# Designing a minibinder for a Chloroflexota HAD family hydrolase

Target, a HAD family hydrolase from Chloroflexota: MNVFFDVDYTIISVDGSLRPGVKEVFQRLVNEGHRIYIWSGMGVRWREVRYHNLEPFVSGVYEKPLDVFDDALDRLGITEEPDAVIDDFPEIVEHYGGIVCRPYFFYNPHDTEMERIYDIIKTLSSNGRPDDPAFRPGRKRPGPG

Starting binder: MSKKKAEEYKYELMQYNMELDRLLGMLKKNPKYDYELLNAIIDIQRKLVKLAKAKELDEKKVEEVMKEAKELIEKAEKELERLRAN

Structure prediction before any mutation:
């Protein structure tokens, strides 16, 4: 699956700390044949990807649409279709399908949200139906299969 | 203030900050945006984060800043509607 992760409040806190488990989950997802993309409303966040040594896991980095999601991928030049969007903002997740995660505001070594995200993706990739309330099936637009 | 109440306020402060971040990103992409509104948003975001990081919270100050943030969210939403109409 093409898995798109938001940056701020999803994998990185307001103080710039990486959410616990990101590298471990990214490694598992890549090993299982998924492609990981990073996107943000703040621009193309390669600096943060490099700072946290995420390059080995990431297939692309894009600007994220903030509103008007119809045709947003074309407008932003994003050629990969999201199969799952991981974001604390429900509207984008409800559009593309994916997981509405709990926002990560400040460093918390006890945060386990990345494991919850992985478990949902594992269910999706095995053609299961996640029963976790964080899961959203999406509104599927013409083009993606 | 109880520990639980303080944590609830800190979470709420950061939810306002998160919404203002989103609105700021959309406003900055339109070349006709209201520059004074954008600066006001940045200033209130600094206040929100400072309060959410504070070891002790003044409930009156927290409520004052949240009210200001809500008013700016409404102004930002109206400005975006204005920019789309033009």
């Amino acid at each position: 699956m093409n898995v798109f992760f938001d940056v701020d409040y999803t994998i990185i806190s307001v103080d710039g700390s990486l959410r616990p488990g990101v590298k471990e989950v990214f490694q598992r997802l890549v090993n299982e044949g998924h492609r990981i993309y990073i996107w943000s409303g703040m621009g193309v966040r390669w600096r943060e990807v490099r700072y946290h040594n995420l390059e080995p896991f990431v297939s692309g980095v894009y600007e994220k649409p903030l509103d008007v999601f119809d045709d947003a991928l074309d407008r932003l030049g994003i050629t990969e279709e999201p199969d799952a969007v991981i974001d604390d903002f429900p509207e984008i997740v409800e559009h593309y399908g994916g997981i509405v995660c709990r926002p990560y505001f400040f460093y918390n070594p006890h945060d386990t949200e990345m494991e919850r995200i992985y478990d949902i993706i594992k269910t999706l990739s095995s053609n299961g139906r996640p029963d976790d309330p964080a899961f959203r099936p999406g509104r599927k637009r013409p083009g993606p299969g | 203030m109880s520990k639980k109440k303080a944590e609830e306020y800190k979470y709420e402060l950061m939810q306002y900050n998160m919404e203002l971040d989103r609105l700021l990103g959309m406003l900055k992409k339109n070349p006709k945006y209201d520059y004074e509104l954008l600066n006001a948003i940045i200033d209130i975001q600094r206040k929100l984060v400072k309060l959410a990081k504070a070891k002790e919270l003044d409930e009156k100050k927290v409520e004052e800043v949240m009210k200001e943030a809500k008013e700016l969210i409404e102004k930002a939403e109206k400005e975006l509607e204005r920019l789309r109409a033009n």

All structures and outcomes here are computed predictions, not laboratory measurements.

## 1. R22H and K29R

Is there any binding benefit from R22H and K29R, in the binder's first helix?

Prediction: Yes, a predicted benefit, making this candidate the incumbent. H22 keeps the old arginine's packing on target F89 and adds packing and a backbone hydrogen bond at L66. R29 retains lysine's salt bridge to target E63, while its broader tip also hydrogen-bonds to the K64 backbone and its side chain rests against L66. Either change could supply the gain.

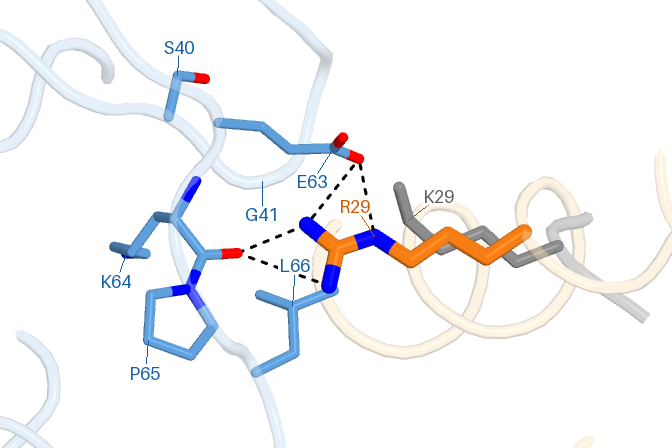
K29R beside target E63, K64 and L66, with the old side chain gray, the new one orange and target residues blue. Here and below, any dashes link polar atoms that lie close in one sampled model; the description keeps to bonds found in a majority of the models.

## 2. K28Q and R29Y

Does the candidate with K28Q and R29Y, both in helix 1, bind more poorly than the incumbent?

Prediction: Yes, it is modelled as a poorer binder. Y29 hydrogen-bonds to target E63 but, being neutral, cannot replace the salt bridge, and the K64 backbone bond disappears. Q28 gives up only a glancing contact with target M42, so position 29 is the likelier cause.

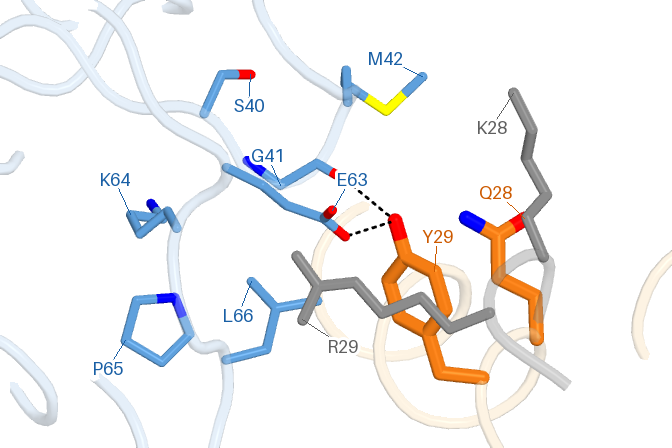
R29Y and K28Q with target M42, E63, K64 and L66.

## 3. M18R and V49I

Is binding gained or reduced with M18R in helix 1 and V49I in helix 2?

Prediction: Gained in the model, and both changes carry forward. R18 preserves methionine's packing on target Y9, D88 and F105, reaches F89, and adds a salt bridge and backbone hydrogen bond to D88. Its long stem and charged tip seem to suit this aromatic and acidic patch. I49 touches target V14, as valine does.

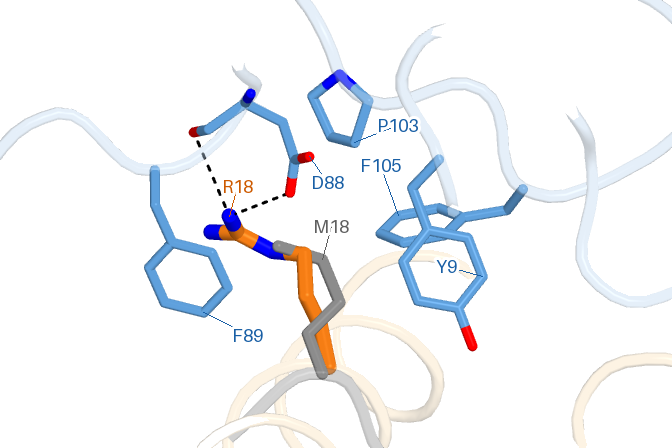
M18R among target Y9, D88, F89 and F105.

## 4. M26L and R29M

With M26L and R29M in helix 1, does the binder hold the target more tightly than the incumbent?

Prediction: No; computed binding is far weaker. L26 packs on target L66 and D67 just as methionine does. M29 still meets L66 but loses the E63 salt bridge and K64 bond, suggesting that packing alone is insufficient here.

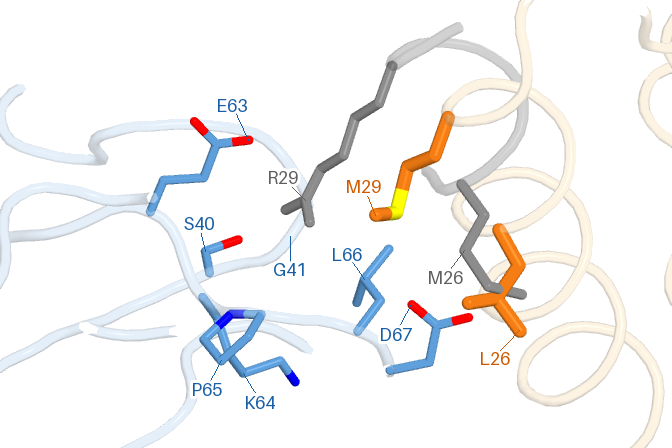
R29M and M26L near target E63, L66 and D67.

## 5. H22G and R29D

Do H22G and R29D in helix 1 bring any binding benefit?

Prediction: None. They are a large predicted liability, and the binder cannot be placed reliably. Glycine removes the ring that meets target L66 and F89 and may loosen the helix, while aspartate could repel target E63. Without a dependable structure, both explanations are tentative.

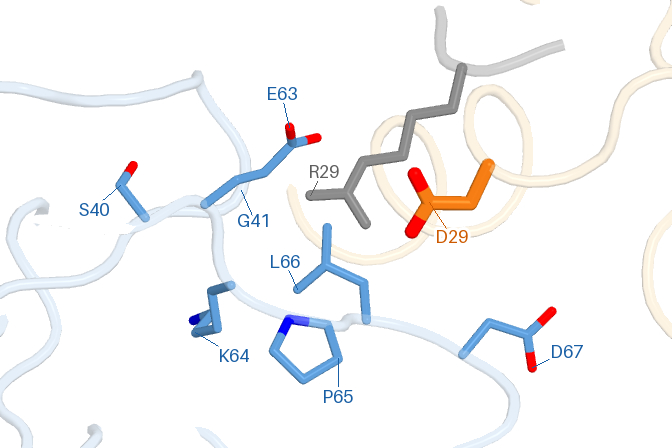
R29D with target E63, K64 and L66.

## 6. Y11M and R29L

Is the candidate carrying Y11M and R29L in helix 1 a poorer binder than the incumbent?

Prediction: Yes, it is expected to be far poorer. M11 keeps tyrosine's contact with target F105 but loses P103. L29 only grazes target L66, and its short, nonpolar side chain offers nothing to E63 or the K64 backbone.

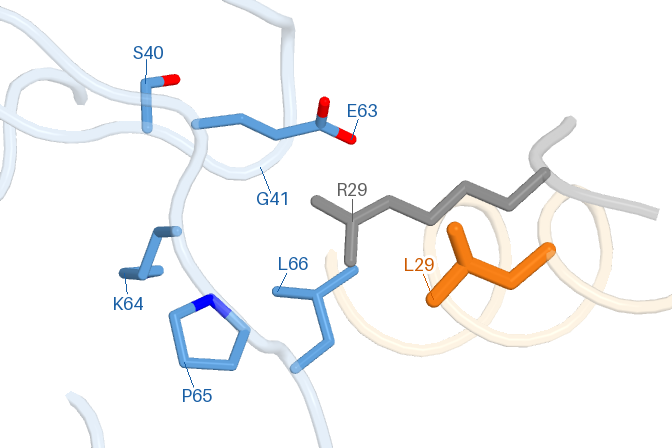
R29L beside target E63, K64 and L66.

## 7. K28H and R29E

Do K28H and R29E in helix 1 raise or reduce binding?

Prediction: They greatly reduce modelled binding. E29 puts a negative charge near target E63, probably turning attraction into repulsion. H28 loses lysine's faint contact with target M42.

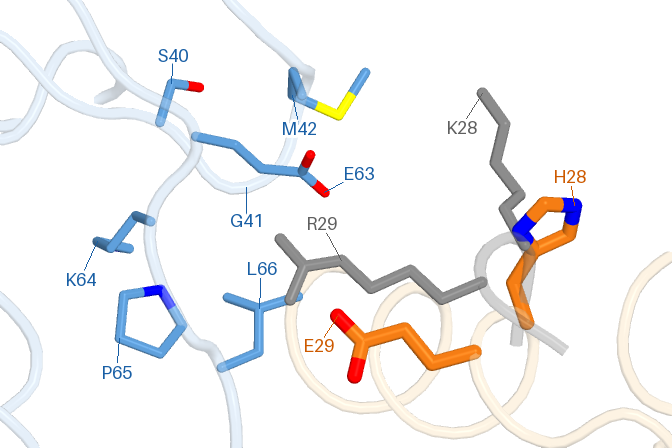
R29E and K28H near target M42 and E63.

## 8. R18M and R29K

Does restoring the starting helix 1 residues with R18M and R29K give tighter binding than the incumbent?

Prediction: No; predicted binding is much weaker. M18 packs on target Y9 and D88 but forfeits the salt bridge and hydrogen bond. K29 merely brushes target L66, without the E63 bridge it makes in the starting binder. Positive charge alone apparently does not secure that pairing.

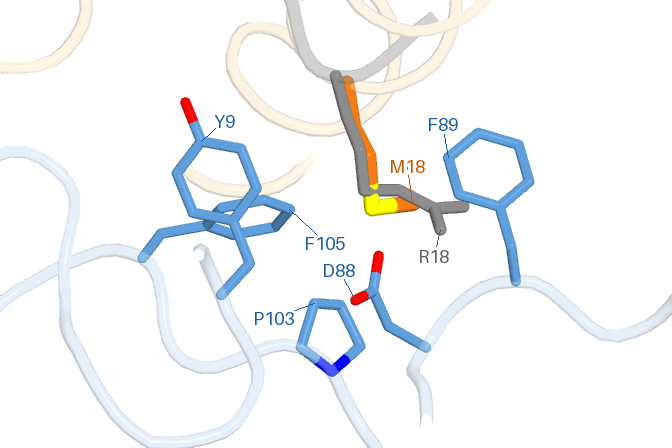
R18M with target Y9, D88 and F105.

## 9. M14V and M26N

Is there a binding benefit from M14V and M26N in helix 1?

Prediction: None. The pair is a major computed liability, leaving the binder's placement uncertain. In the incumbent, M14 lies against target V14, F105 and F106, and M26 against L66 and D67. Shorter valine and polar asparagine may fill these spaces poorly.

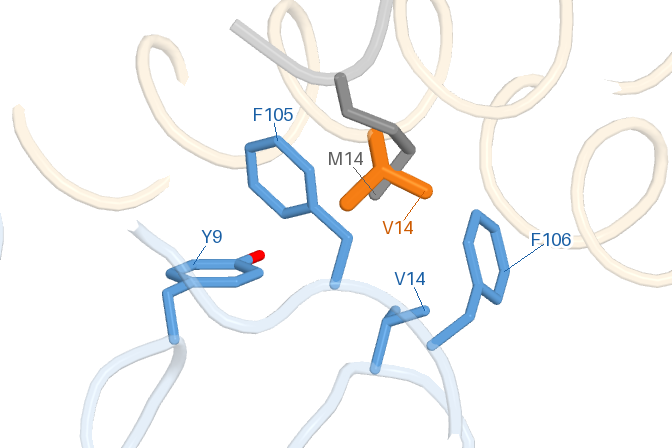
Binder M14V near target V14, F105 and F106.

## 10. H22N and A52Y

Do H22N in helix 1 and A52Y in helix 2 make a poorer binder than the incumbent?

Prediction: Yes, a far poorer one in the model, with no trustworthy bound arrangement. Asparagine lacks the ring that packs on target L66 and F89, and tyrosine may be too bulky where alanine meets target F106. Neither idea is tested alone.

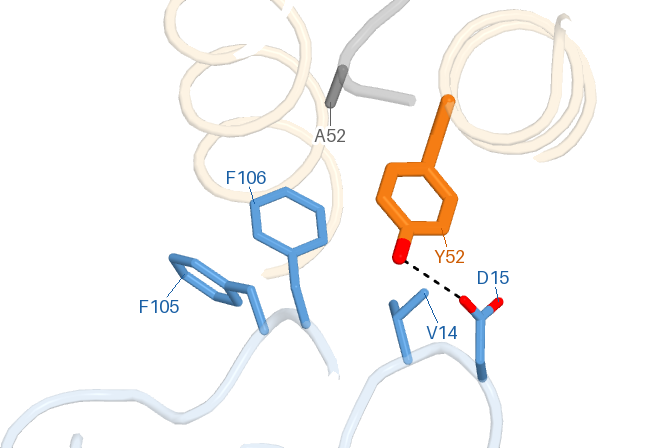
A52Y near target V14, D15 and F106.

## 11. D21H and G25A

Is binding gained or reduced with D21H and G25A in helix 1?

Prediction: A gain is predicted, and this candidate becomes the incumbent. H21 trades aspartate's hydrogen bond to target Y9 for one to D8 and packs on D8, Y9 and M42. It also removes a negative charge near an acidic residue. A25 settles against target G41, which glycine hardly reaches, and may steady the helix.

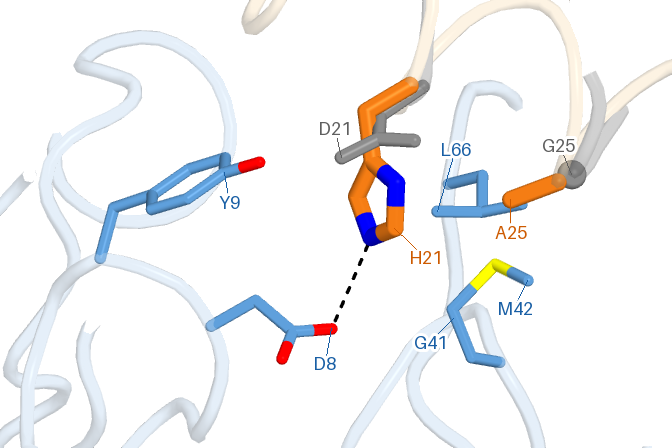
D21H and G25A with target D8, Y9, G41 and M42.

## 12. H21F and I49F

With H21F in helix 1 and I49F in helix 2, is the target bound more tightly?

Prediction: No, computed binding is essentially unchanged, so the incumbent stays. F21 keeps the packing on target D8, Y9 and M42 but cannot hydrogen-bond to D8. F49 extends beyond target V14 to D15 and F106. The effects may cancel, or both may be small.

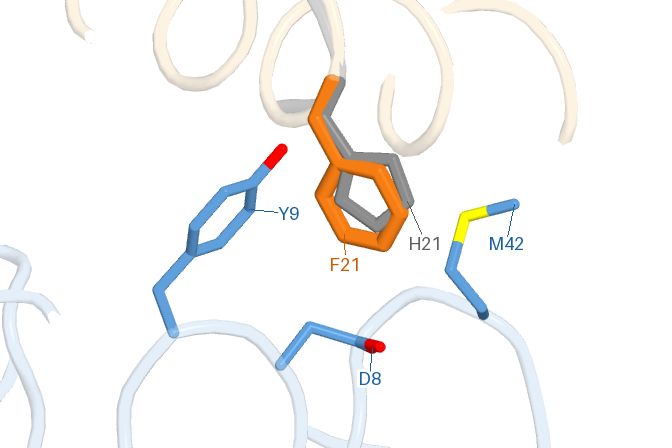
H21F beside target D8, Y9 and M42.

## 13. M14I and H21W

Does binding benefit from M14I and H21W in helix 1?

Prediction: No, they are a large predicted liability. I14 keeps target F105 and F106 but loses target V14. W21 retains the hydrogen bond to target D8 yet no longer packs on Y9. Branching at 14 or extra bulk at 21 may spoil the fit.

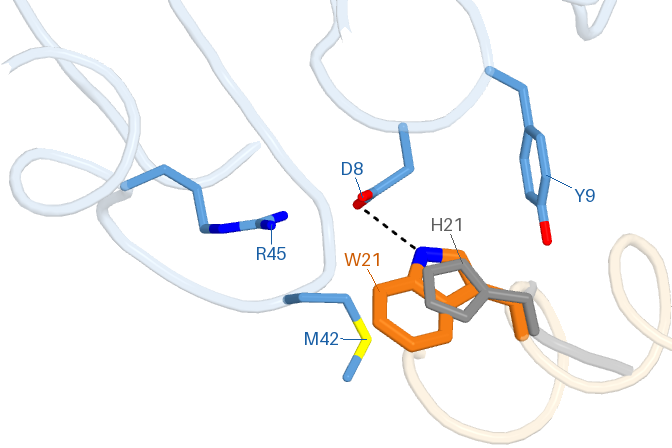
H21W with target D8, Y9 and M42.

## 14. A25R and R29G

Is the candidate with A25R and R29G in helix 1 a poorer binder than the incumbent?

Prediction: Yes, it is modelled as far poorer. R25 adds a hydrogen bond to the target's G41 backbone and packing on M42 and L66. G29, however, loses all of arginine's steady contacts, and binder H21 loses its D8 bond and Y9 packing. The new arginine apparently cannot compensate.

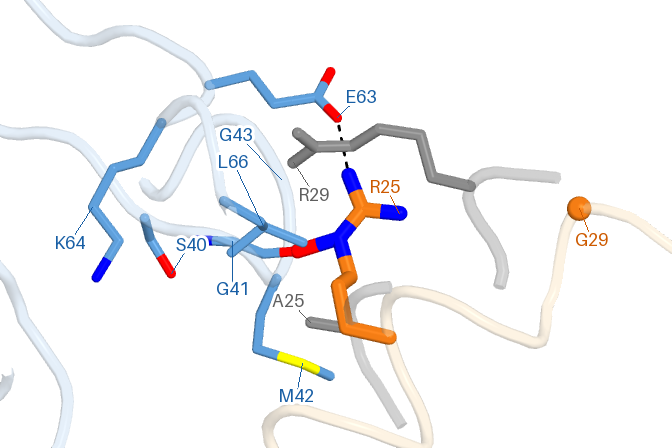
A25R and R29G near target G41, M42, E63 and L66.

## 15. R18Y and R84M

Is binding gained or reduced with R18Y in helix 1 and R84M in helix 3?

Prediction: Sharply reduced in the model. Y18 keeps packing on target Y9 and F105 but loses F89 and the bonds to D88. M84 gives up a salt bridge to target D67, so either lost charge could matter. Binder Y11 also leaves F105.

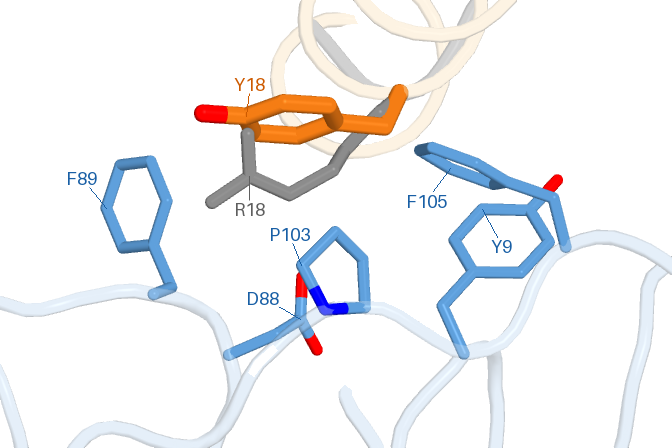
R18Y among target Y9, D88, F89 and F105.

## 16. R18Y and K28L

Does pairing R18Y with K28L in helix 1 tighten binding relative to the incumbent?

Prediction: No; expected binding is far weaker. L28 grazes target M42 just as lysine does, which points to position 18. Y18 now hydrogen-bonds to target D88 but cannot form a salt bridge, and binder Y11 again leaves F105. Hydrogen bonds seem an inadequate substitute for arginine here.

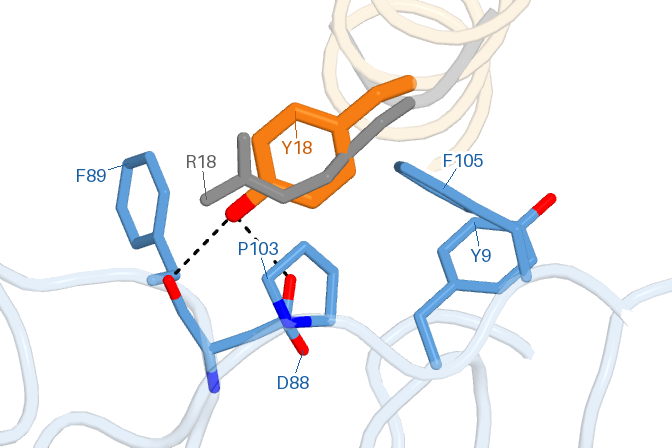
R18Y with target Y9, D88 and F105.

## 17. N17H and I49V

Is there any binding benefit from N17H in helix 1 and I49V in helix 2?

Prediction: Yes, a predicted benefit, and both changes are kept. H17 preserves asparagine's hydrogen bond to target Y9, and its ring adds packing on Y9 and V14. V49, the starting residue, touches target F106 instead of V14. The histidine is a plausible source of the gain, though it is not isolated.

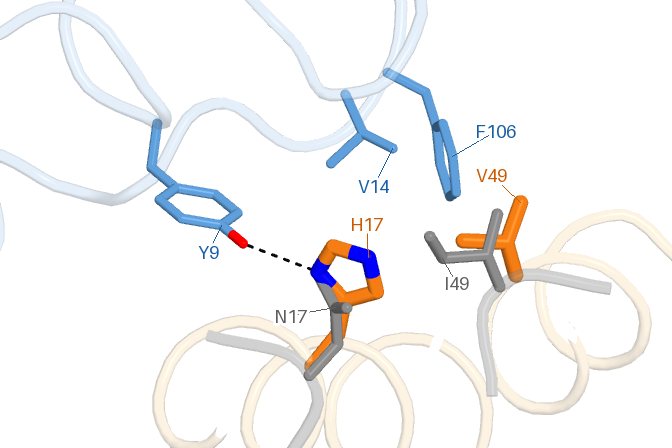
N17H and I49V beside target Y9, V14 and F106.

## 18. K55E and K61E

Do K55E, in a binder loop, and K61E, in helix 3, make a poorer binder than the incumbent?

Prediction: No, the two are modelled as about equivalent, and the incumbent stays. Neither position contacts the target steadily before or after, which probably explains why the charge reversals are tolerated.

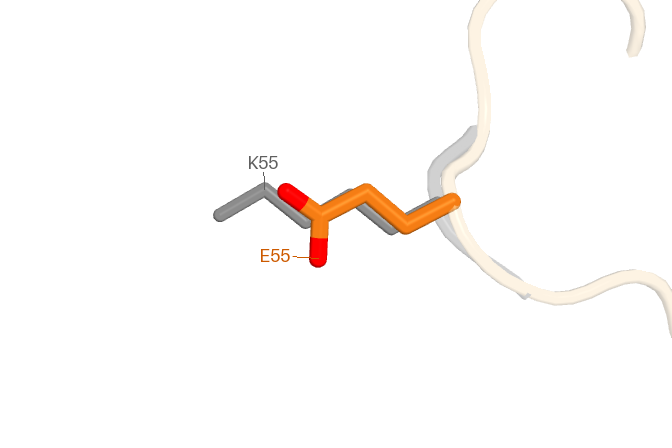
K55E, with no target residue near enough to draw.

## What the target wants

Candidate 17 is the best overall, carrying N17H, M18R, D21H, R22H, G25A and K29R. Its interface is confidently modelled, and it is predicted to bind far better than the starting binder.

Final binder: MSKKKAEEYKYELMQYHRELHHLLAMLKRNPKYDYELLNAIIDIQRKLVKLAKAKELDEKKVEEVMKEAKELIEKAEKELERLRAN

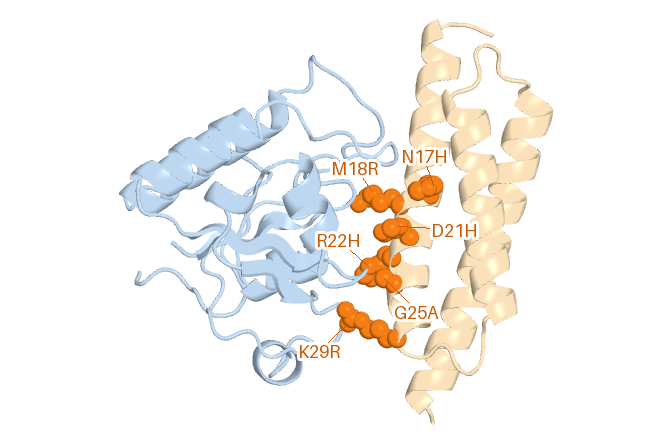
The final complex, with the target pale blue, the binder pale orange and side chains that differ from the start as orange spheres.

The predictions favor an interface carried by binder helix 1, with arginine at 18 for target D88 and at 29 for target E63 and the K64 backbone. Every candidate replacing either arginine fares worse, although each also carries another change.

They also favor compact rings: binder H17 against target Y9 and V14, H21 against D8, Y9 and M42, and H22 against L66 and F89. Phenylalanine appears tolerable at 21, at least alongside I49F. Small A25 fits by target G41, while M26 packs on L66. Binder Y11 and M14, with V49, A52 and K53 from helix 2, cover the target's F105 and F106 patch.

The changes to avoid are acidic or neutral replacements for the two arginines and, more tentatively, lysine at 29, branched residues at 14, tryptophan at 21, smaller residues at 22 and a bulky ring at 52.